Fitting a nanobody to small nuclear ribonucleoprotein E

The chemical problem at this site on small nuclear ribonucleoprotein E is that greasy and charged surfaces sit side by side. A helix and neighboring strands present hydrophobic side chains, bordered by an acidic loop and several basic residues. The binder, a nanobody, has to cover the former without stranding the charges away from water. Structures and binding outcomes alike are in silico predictions from a model of the interface.

Target: MSSKQTKQTNLPPINLIFKFLQQSSVVTIWLYEQTQSRIQGKIRGFDEFMNIVIDDAVELSNGKKSELGRILLKGDNITLISSLDV

Starting nanobody: EVQLAESGGGLVEPGGSLRLSCAASGRTISGLLVGWGRQAPGKQRELVATISSSGITLYVDSVKGRFTISRDNAKNTVYLQMNSLKPEDTAVYYCNAGRLWSLDPEFSSWGQGTQVTVSS

Backbone model:
Amino acid sequence: MSSKQTKQTNLPPINLIFKFLQQSSVVTIWLYEQTQSRIQGKIRGFDEFMNIVIDDAVELSNGKKSELGRILLKGDNITLISSLDV
Amino acid sequence: EVQLAESGGGLVEPGGSLRLSCAASGRTISGLLVGWGRQAPGKQRELVATISSSGITLYVDSVKGRFTISRDNAKNTVYLQMNSLKPEDTAVYYCNAGRLWSLDPEFSSWGQGTQVTVSS
């Protein structure tokens, strides 16, 4: 299983993700080796490998917004997950 | 679709122990993520302990070394052994099983809960 460290957090990673899910927070997710783009959406579920189902997903890249609907992000590709609601 | 029924909650003094059981029915829990969450009055539900289909366990820091999750796939049952209980552990404890950790019934099921109260 590949796992990624989040910066300067004292919360367990699974309960931070679960909190975002419970609050229906819009999260921003940065992907490995895609430094000019990010995914925004609402987490619906996740597993122990940090594979994450995102609803209402949009990709923001180079000033462009693309609507993606429901997607699955593989944990291996995720570098950071954040929420403005934290 | 899996149905979950928790038991084993109760009133216990600080430092005491309880063993929670979660009986699953409707389908086998083999191959599923299973775990326990809890919800204290006025707070959001939090995950407490999880065990994967391959037996890998994860615990939140507040219960590490005190709680032990286990599963018995042949009995279709999940357990939570809780030792050295503290007043802060007071909550309704819920069993969870599914392909993902989620509140969405598409991805996982939660039981009705069992009350654990730690008080002198």
């Amino acid at each position: 299983m590949s796992s990624k460290q989040t910066k300067q957090t004292n919360l367990p990673p699974i309960n931070l993700i679960f909190k975002f899910l419970q609050q229906s927070s819009v999260v921003t997710i940065w992907l490995y080796e895609q430094t000019q783009s990010r995914i925004q959406g609402k987490i619906r579920g996740f597993d122990e490998f940090m594979n994450i189902v995102i609803d209402d997903a949009v990709e923001l890249s180079n000033g462009k917004k693309s609507e993606l609907g429901r997607i699955l992000l593989k944990g291996d590709n995720i570098t950071l997950i954040s929420s403005l609601d934290v | 679709e899996v149905q979950l029924a928790e038991s084993g909650g109760g009133l216990v003094e600080p430092g005491g122990s309880l063993r929670l059981s979660c009986a699953a029915s409707g389908r086998t829990i083999s191959g599923l993520l299973v775990g326990w969450g809890r919800q204290a009055p006025g707070k959001q539900r939090e995950l407490v302990a999880t065990i994967s289909s391959s037996g890998i366990t994860l615990y939140v820091d507040s219960v590490k070394g005190r709680f032990t999750i286990s599963r018995d796939n042949a009995k279709n049952t999940v357990y939570l052994q809780m030792n050295s209980l503290k007043p802060e552990d007071t909550a309704v404890y819920y069993c969870n099983a599914g392909r993902l950790w989620s509140l969405d019934p598409e991805f996982s099921s939660w039981g009705q809960g069992t009350q654990v109260t730690v008080s002198s």

Numbering runs sequentially along each chain, with no antibody scheme. At the start, the binder's CDR3 lies along target R44, G45 and F46, CDR1 and CDR2 reach the target's acidic D47 and E48, and the framework meets the target helix around F18. Every substitution is in the binder, and each variant is made from and compared with the baseline, the best design so far.

Variant T50V/W101F/E106W/F107W behaves in the model as a binder equivalent to the baseline. Binder V50 picks up target F18 and W107 settles on target V53, while F101 keeps its hold on target F46 but leaves D47 and E48. W106 cannot make the old salt bridge to target R70, which pairs with binder D104 instead. Gains and losses may cancel, and none of the four is kept.

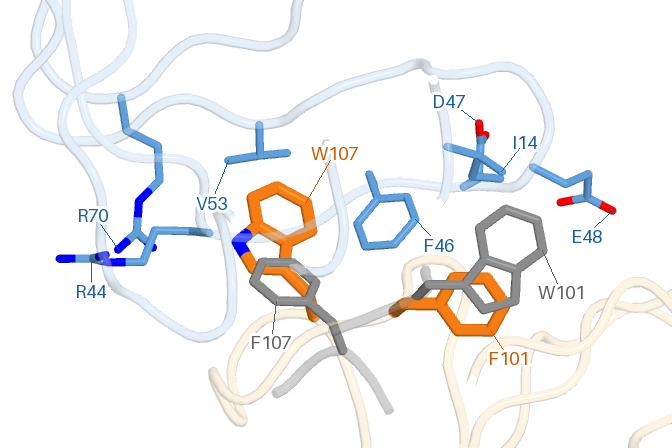
W101F and F107W near target F46, D47, E48, V53 and R70, with old side chains gray, new ones orange and target residues blue. Each close-up shows one of several predicted models, with close polar atoms joined by dashes; the text goes by what most predictions agree on, which may be fewer bonds.

If the binder undergoes W101V, its complex with the target is predicted to form more readily. The tryptophan in CDR3 spreads over target F46, D47 and E48, whereas valine packs against target F18 and F46 and retains the backbone hydrogen bond with F46. A compact hydrophobic group plausibly suits those two rings better than an indole that extends onto the acidic loop. Elsewhere, binder S54 gains a hydrogen bond to target E48 and binder D61 a salt bridge to target K19, though binder K64 also approaches that lysine. W101V becomes the baseline.

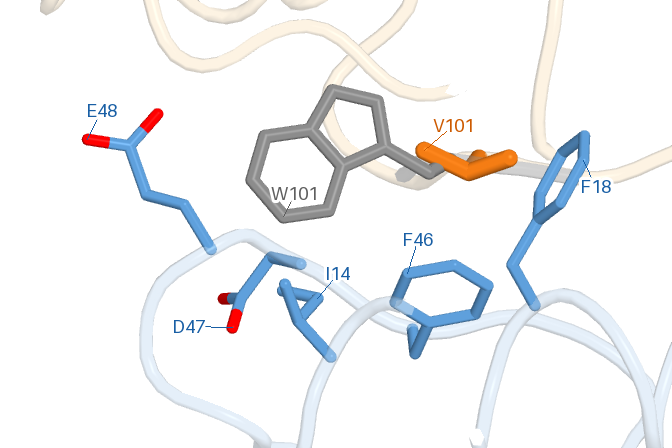
W101V with target F18, F46, D47 and E48.

F107L is expected to leave the binder about as potent at binding the target as the baseline. In CDR3, F107 rests on target R44, V53 and R70, and leucine keeps the first two. An aromatic ring seems dispensable here, but the baseline stays.

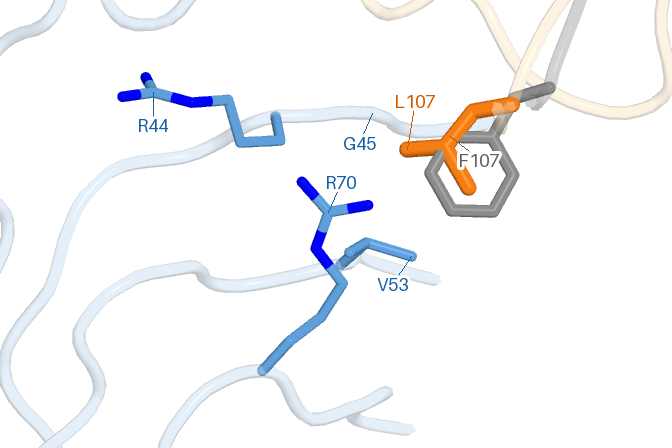
F107L with target R44, V53 and R70.

Carrying L100F, the binder forms a modelled interaction that roughly matches that of the baseline. The CDR3 leucine covers target G45, F46 and D47, and phenylalanine extends that reach to V53 and L72. Glycine's lack of a side chain presumably leaves room for the ring, yet the wider contact brings no clear gain, and the substitution is set aside.

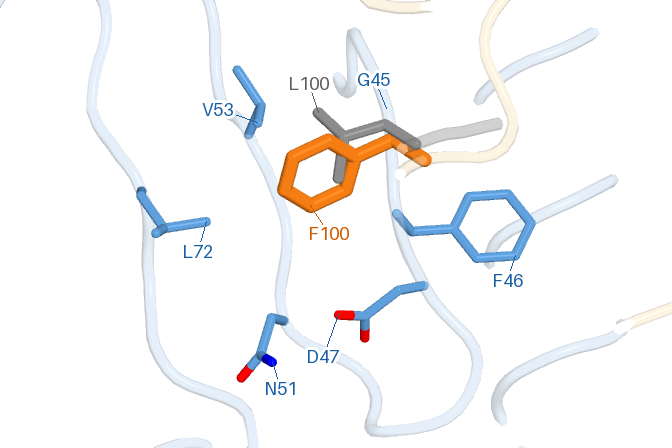
L100F with target G45, F46, D47, V53 and L72.

According to the prediction, the R99L variant binds much like the baseline. Both side chains only graze target D47, so this CDR3 arginine has no firm salt bridge to lose. Binder K64 moves away from target K19, as it does in the previous two variants, and relieving that repulsion seems to matter little.

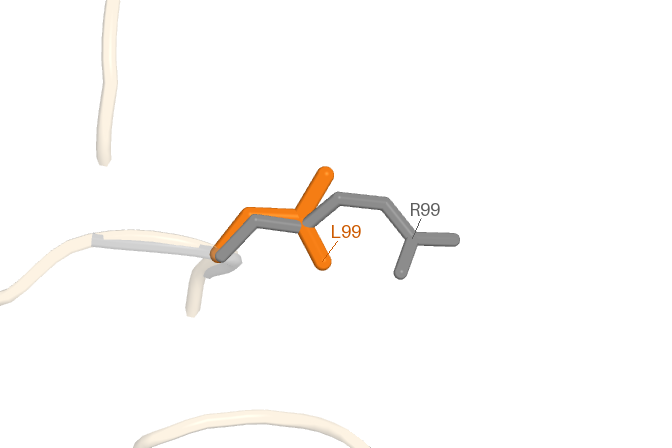
R99L, with no target residue close enough to be drawn.

With I56L applied, binding is presumably maintained in the model. The CDR2 isoleucine just brushes target E48, and leucine brushes both E48 and I14. Rearranging a hydrocarbon so loosely engaged probably buries little new surface.

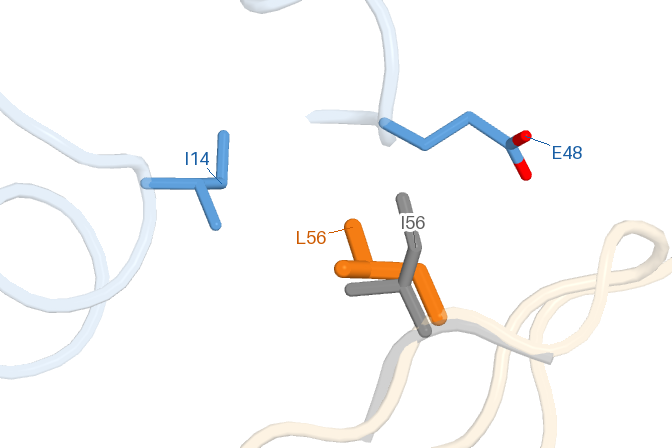
I56L with target I14 and E48.

Variant S52Y/L100R/S102D/F107L behaves in the model as a severely compromised binder. It has no reliable placement, so only the old contacts can be read. Binder S52 hydrogen-bonds to target E48, L100 covers target G45 and F46, and S102 hydrogen-bonds to the backbone of target R44. F107L is tolerated alone, which casts suspicion on the bulky tyrosine and the two new charges without singling one out.

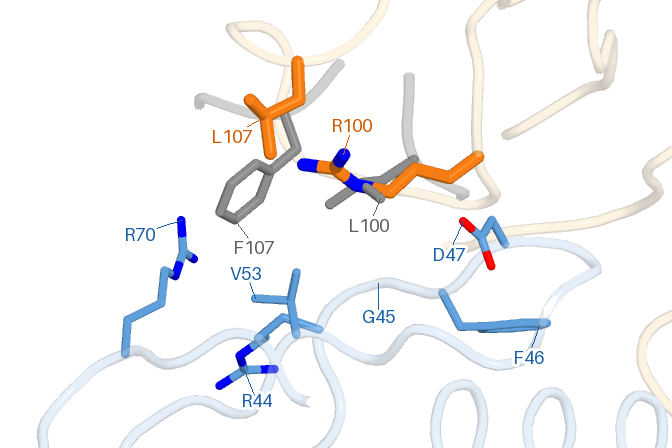
L100R and F107L with target R44, G45, F46, V53 and R70.

If the binder undergoes L58M, the complex is expected to form about as readily. In CDR2, either residue packs against target I14, N15, F18 and F46. Methionine is similarly sized and hydrophobic, and apparently covers this patch just as well.

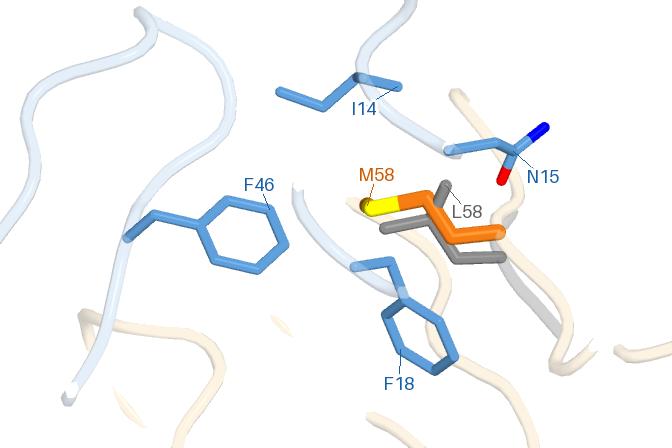
L58M with target I14, N15, F18 and F46.

L100Y is predicted to leave the binder about equally potent. Tyrosine keeps leucine's contacts with target G45, F46 and D47 and adds V53. As with phenylalanine, the ring fits without a clear advantage, so the baseline is still W101V.

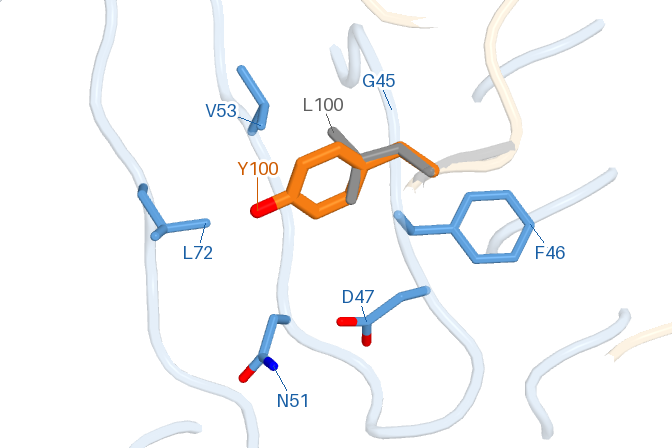
L100Y with target G45, F46, D47 and V53.

Carrying F107K, the binder forms a predicted interaction far weaker than that of the baseline. The model cannot place it with any certainty. The phenylalanine lies against target V53 and two arginines, R44 and R70, so lysine would bring a positive charge to an already positive spot. Since leucine is accepted, charge is a likelier cause than loss of the ring.

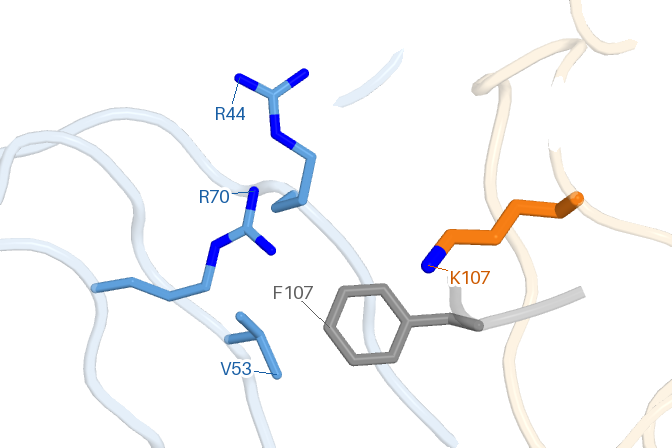
F107K, laid onto the earlier design's pose, with target R44, V53 and R70.

According to the prediction, the S102W variant binds much worse than the baseline. Tryptophan packs on target R44, G45 and V53, but serine's hydrogen bond to the R44 backbone is gone. Binder L100 also comes off target G45, and binder V101 off target F18. The indole appears to gain its contacts by displacing its CDR3 neighbors.

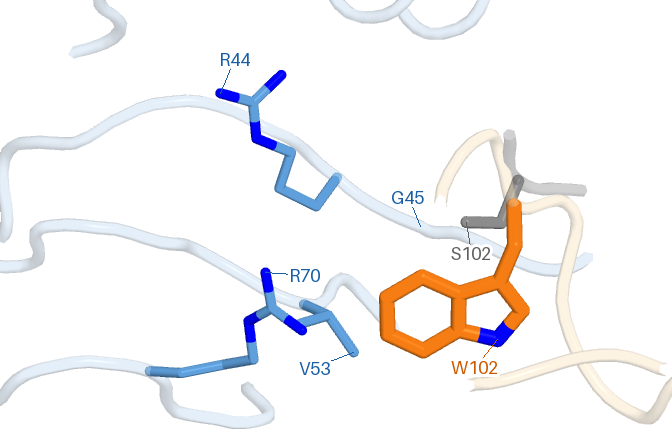
S102W with target R44, G45 and V53.

With S53D applied, modelled binding is essentially maintained. Serine and aspartate at this CDR2 position both sit at the fringe of target E48. An acid beside an acid could repel, but this one is probably distant and solvated enough to be harmless.

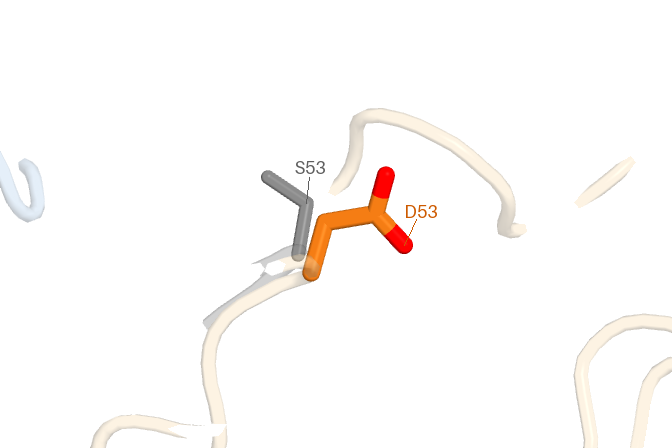
S53D, with the old binder laid onto the new pose and no target residue close enough to be drawn.

Variant L33P/S53R/R99K/V101W behaves in the prediction as a badly compromised binder. In CDR1, proline gives up leucine's packing on target D47, while binder R53 and K99 make only glancing contact with target E48 and D47 respectively. W101 returns to the acidic loop and touches target I14, losing valine's contact with target F18. Undoing the earlier gain likely contributes, though the other three may share the blame.

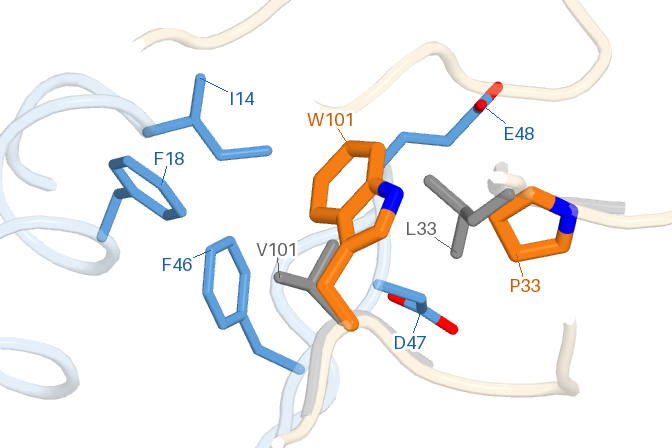
V101W and L33P with target I14, F18, F46, D47 and E48.

If the binder undergoes L100S, the complex is predicted to form far less readily. Serine hardly reaches target F46 and loses G45 and D47 altogether. New hydrogen bonds from binder E46 to target Q22 and binder S53 to target E48 do not compensate. Since leucine, phenylalanine and tyrosine all serve, position 100 seems to need a sizable nonpolar surface.

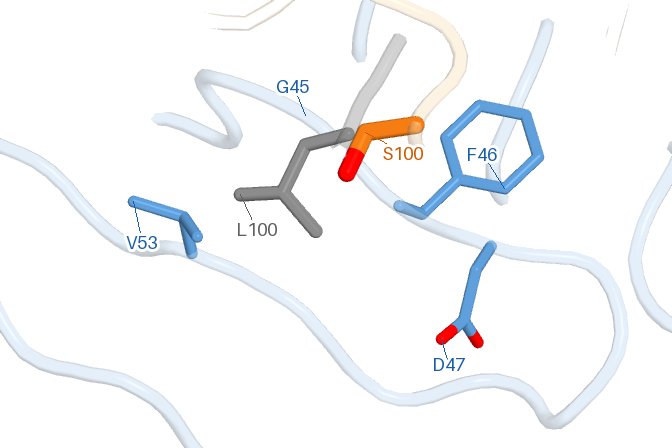
L100S with target G45, F46, D47 and V53.

S54N is expected to leave the binder about as potent as the baseline. Asparagine drops serine's hydrogen bond to target E48, but binder S53 forms one instead. Neighboring CDR2 serines may be able to stand in for each other.

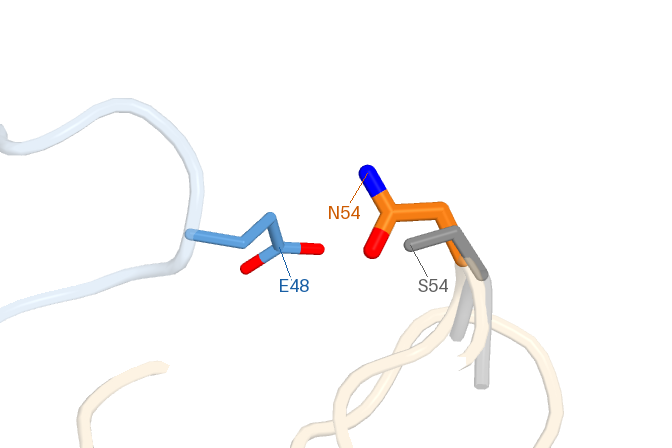
S54N with target E48.

Carrying S54G/Y59I/L100R/S102R, the binder forms a computed interaction much weaker than that of the baseline. No dependable pose emerges. Glycine removes the hydroxyl that meets target E48, and binder Y59 has only a faint contact with target F18 to lose. The arginines replace a hydrophobic anchor and a small hydrogen-bonding residue near target R44, making them plausible culprits, though neither is tested alone.

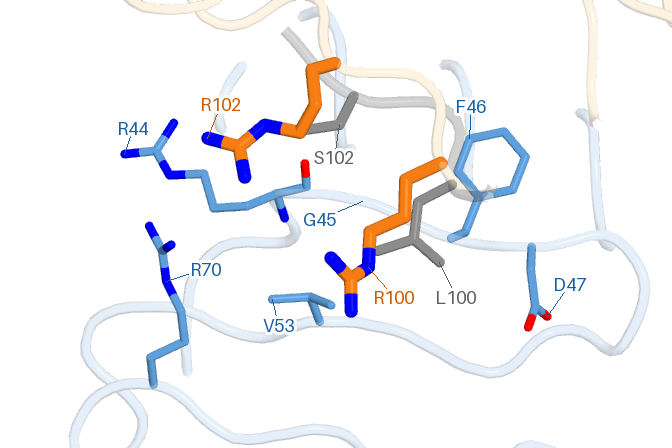
L100R and S102R with target R44, G45, F46, V53 and R70.

According to the prediction, the L33P variant binds about the same as the baseline. Proline again loses the packing on target D47, while binder L103 gains target L21. The CDR1 contact looks expendable, and L33P by itself does not explain the large drop in the earlier combination.

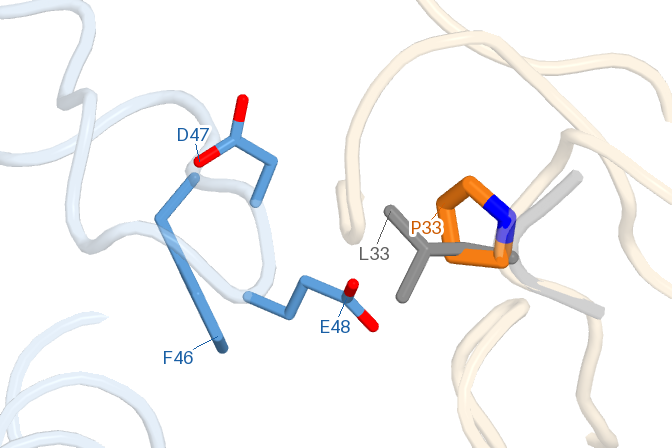
L33P with target F46, D47 and E48.

With L33I/L100F/F107L/S108V applied, predicted binding is enhanced. Binder I33 keeps target D47, F100 trades D47 for target V53 and L72 while holding G45 and F46, and L107 stays on target R44 and V53. V108, like the serine it replaces, has no lasting contact. A larger residue at 100 and a smaller one at 107 may share V53 more comfortably, but each is neutral alone and the other two are never isolated, so the credit belongs to the set. All four are carried forward.

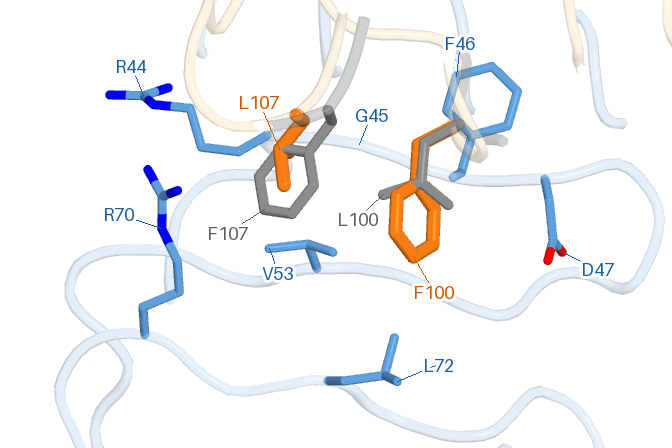
L100F and F107L with target R44, G45, F46, V53, R70 and L72.

The best design overall is therefore L33I/L100F/W101V/F107L/S108V. It is predicted to bind far better than the starting nanobody, with a confidently modelled interface.

Final nanobody: EVQLAESGGGLVEPGGSLRLSCAASGRTISGLIVGWGRQAPGKQRELVATISSSGITLYVDSVKGRFTISRDNAKNTVYLQMNSLKPEDTAVYYCNAGRFVSLDPELVSWGQGTQVTVSS

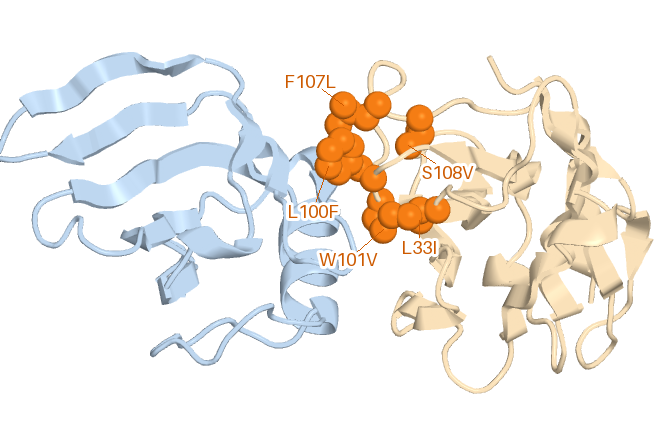
The whole final complex, with the target pale blue, the binder pale orange and side chains that differ from the start as orange spheres.

For this target, the predictions favor a CDR3 fitted closely to the hydrophobic strand surface. Binder position 100 wants leucine or an aromatic ring over target G45 and F46. Position 101 favors compact valine against target F18 and F46, with its backbone hydrogen bond intact. Position 102 does best as a small serine bonded to the target R44 backbone, and 107 wants an uncharged hydrophobe against target R44 and V53. In CDR2, leucine or methionine at 58 covers the target's I14 and F18.

Around that core, the favored design pairs binder S52 and S54 with target E48, D61 with target K19, and D104 and E106 with target R70, though these links are less well tested. Binder positions 33, 53, 54, 56 and 99 each accept the single substitution tried. The predictions argue against serine at 100, tryptophan at 101 or 102, lysine at 107, and combinations that put charges at 100 and 102.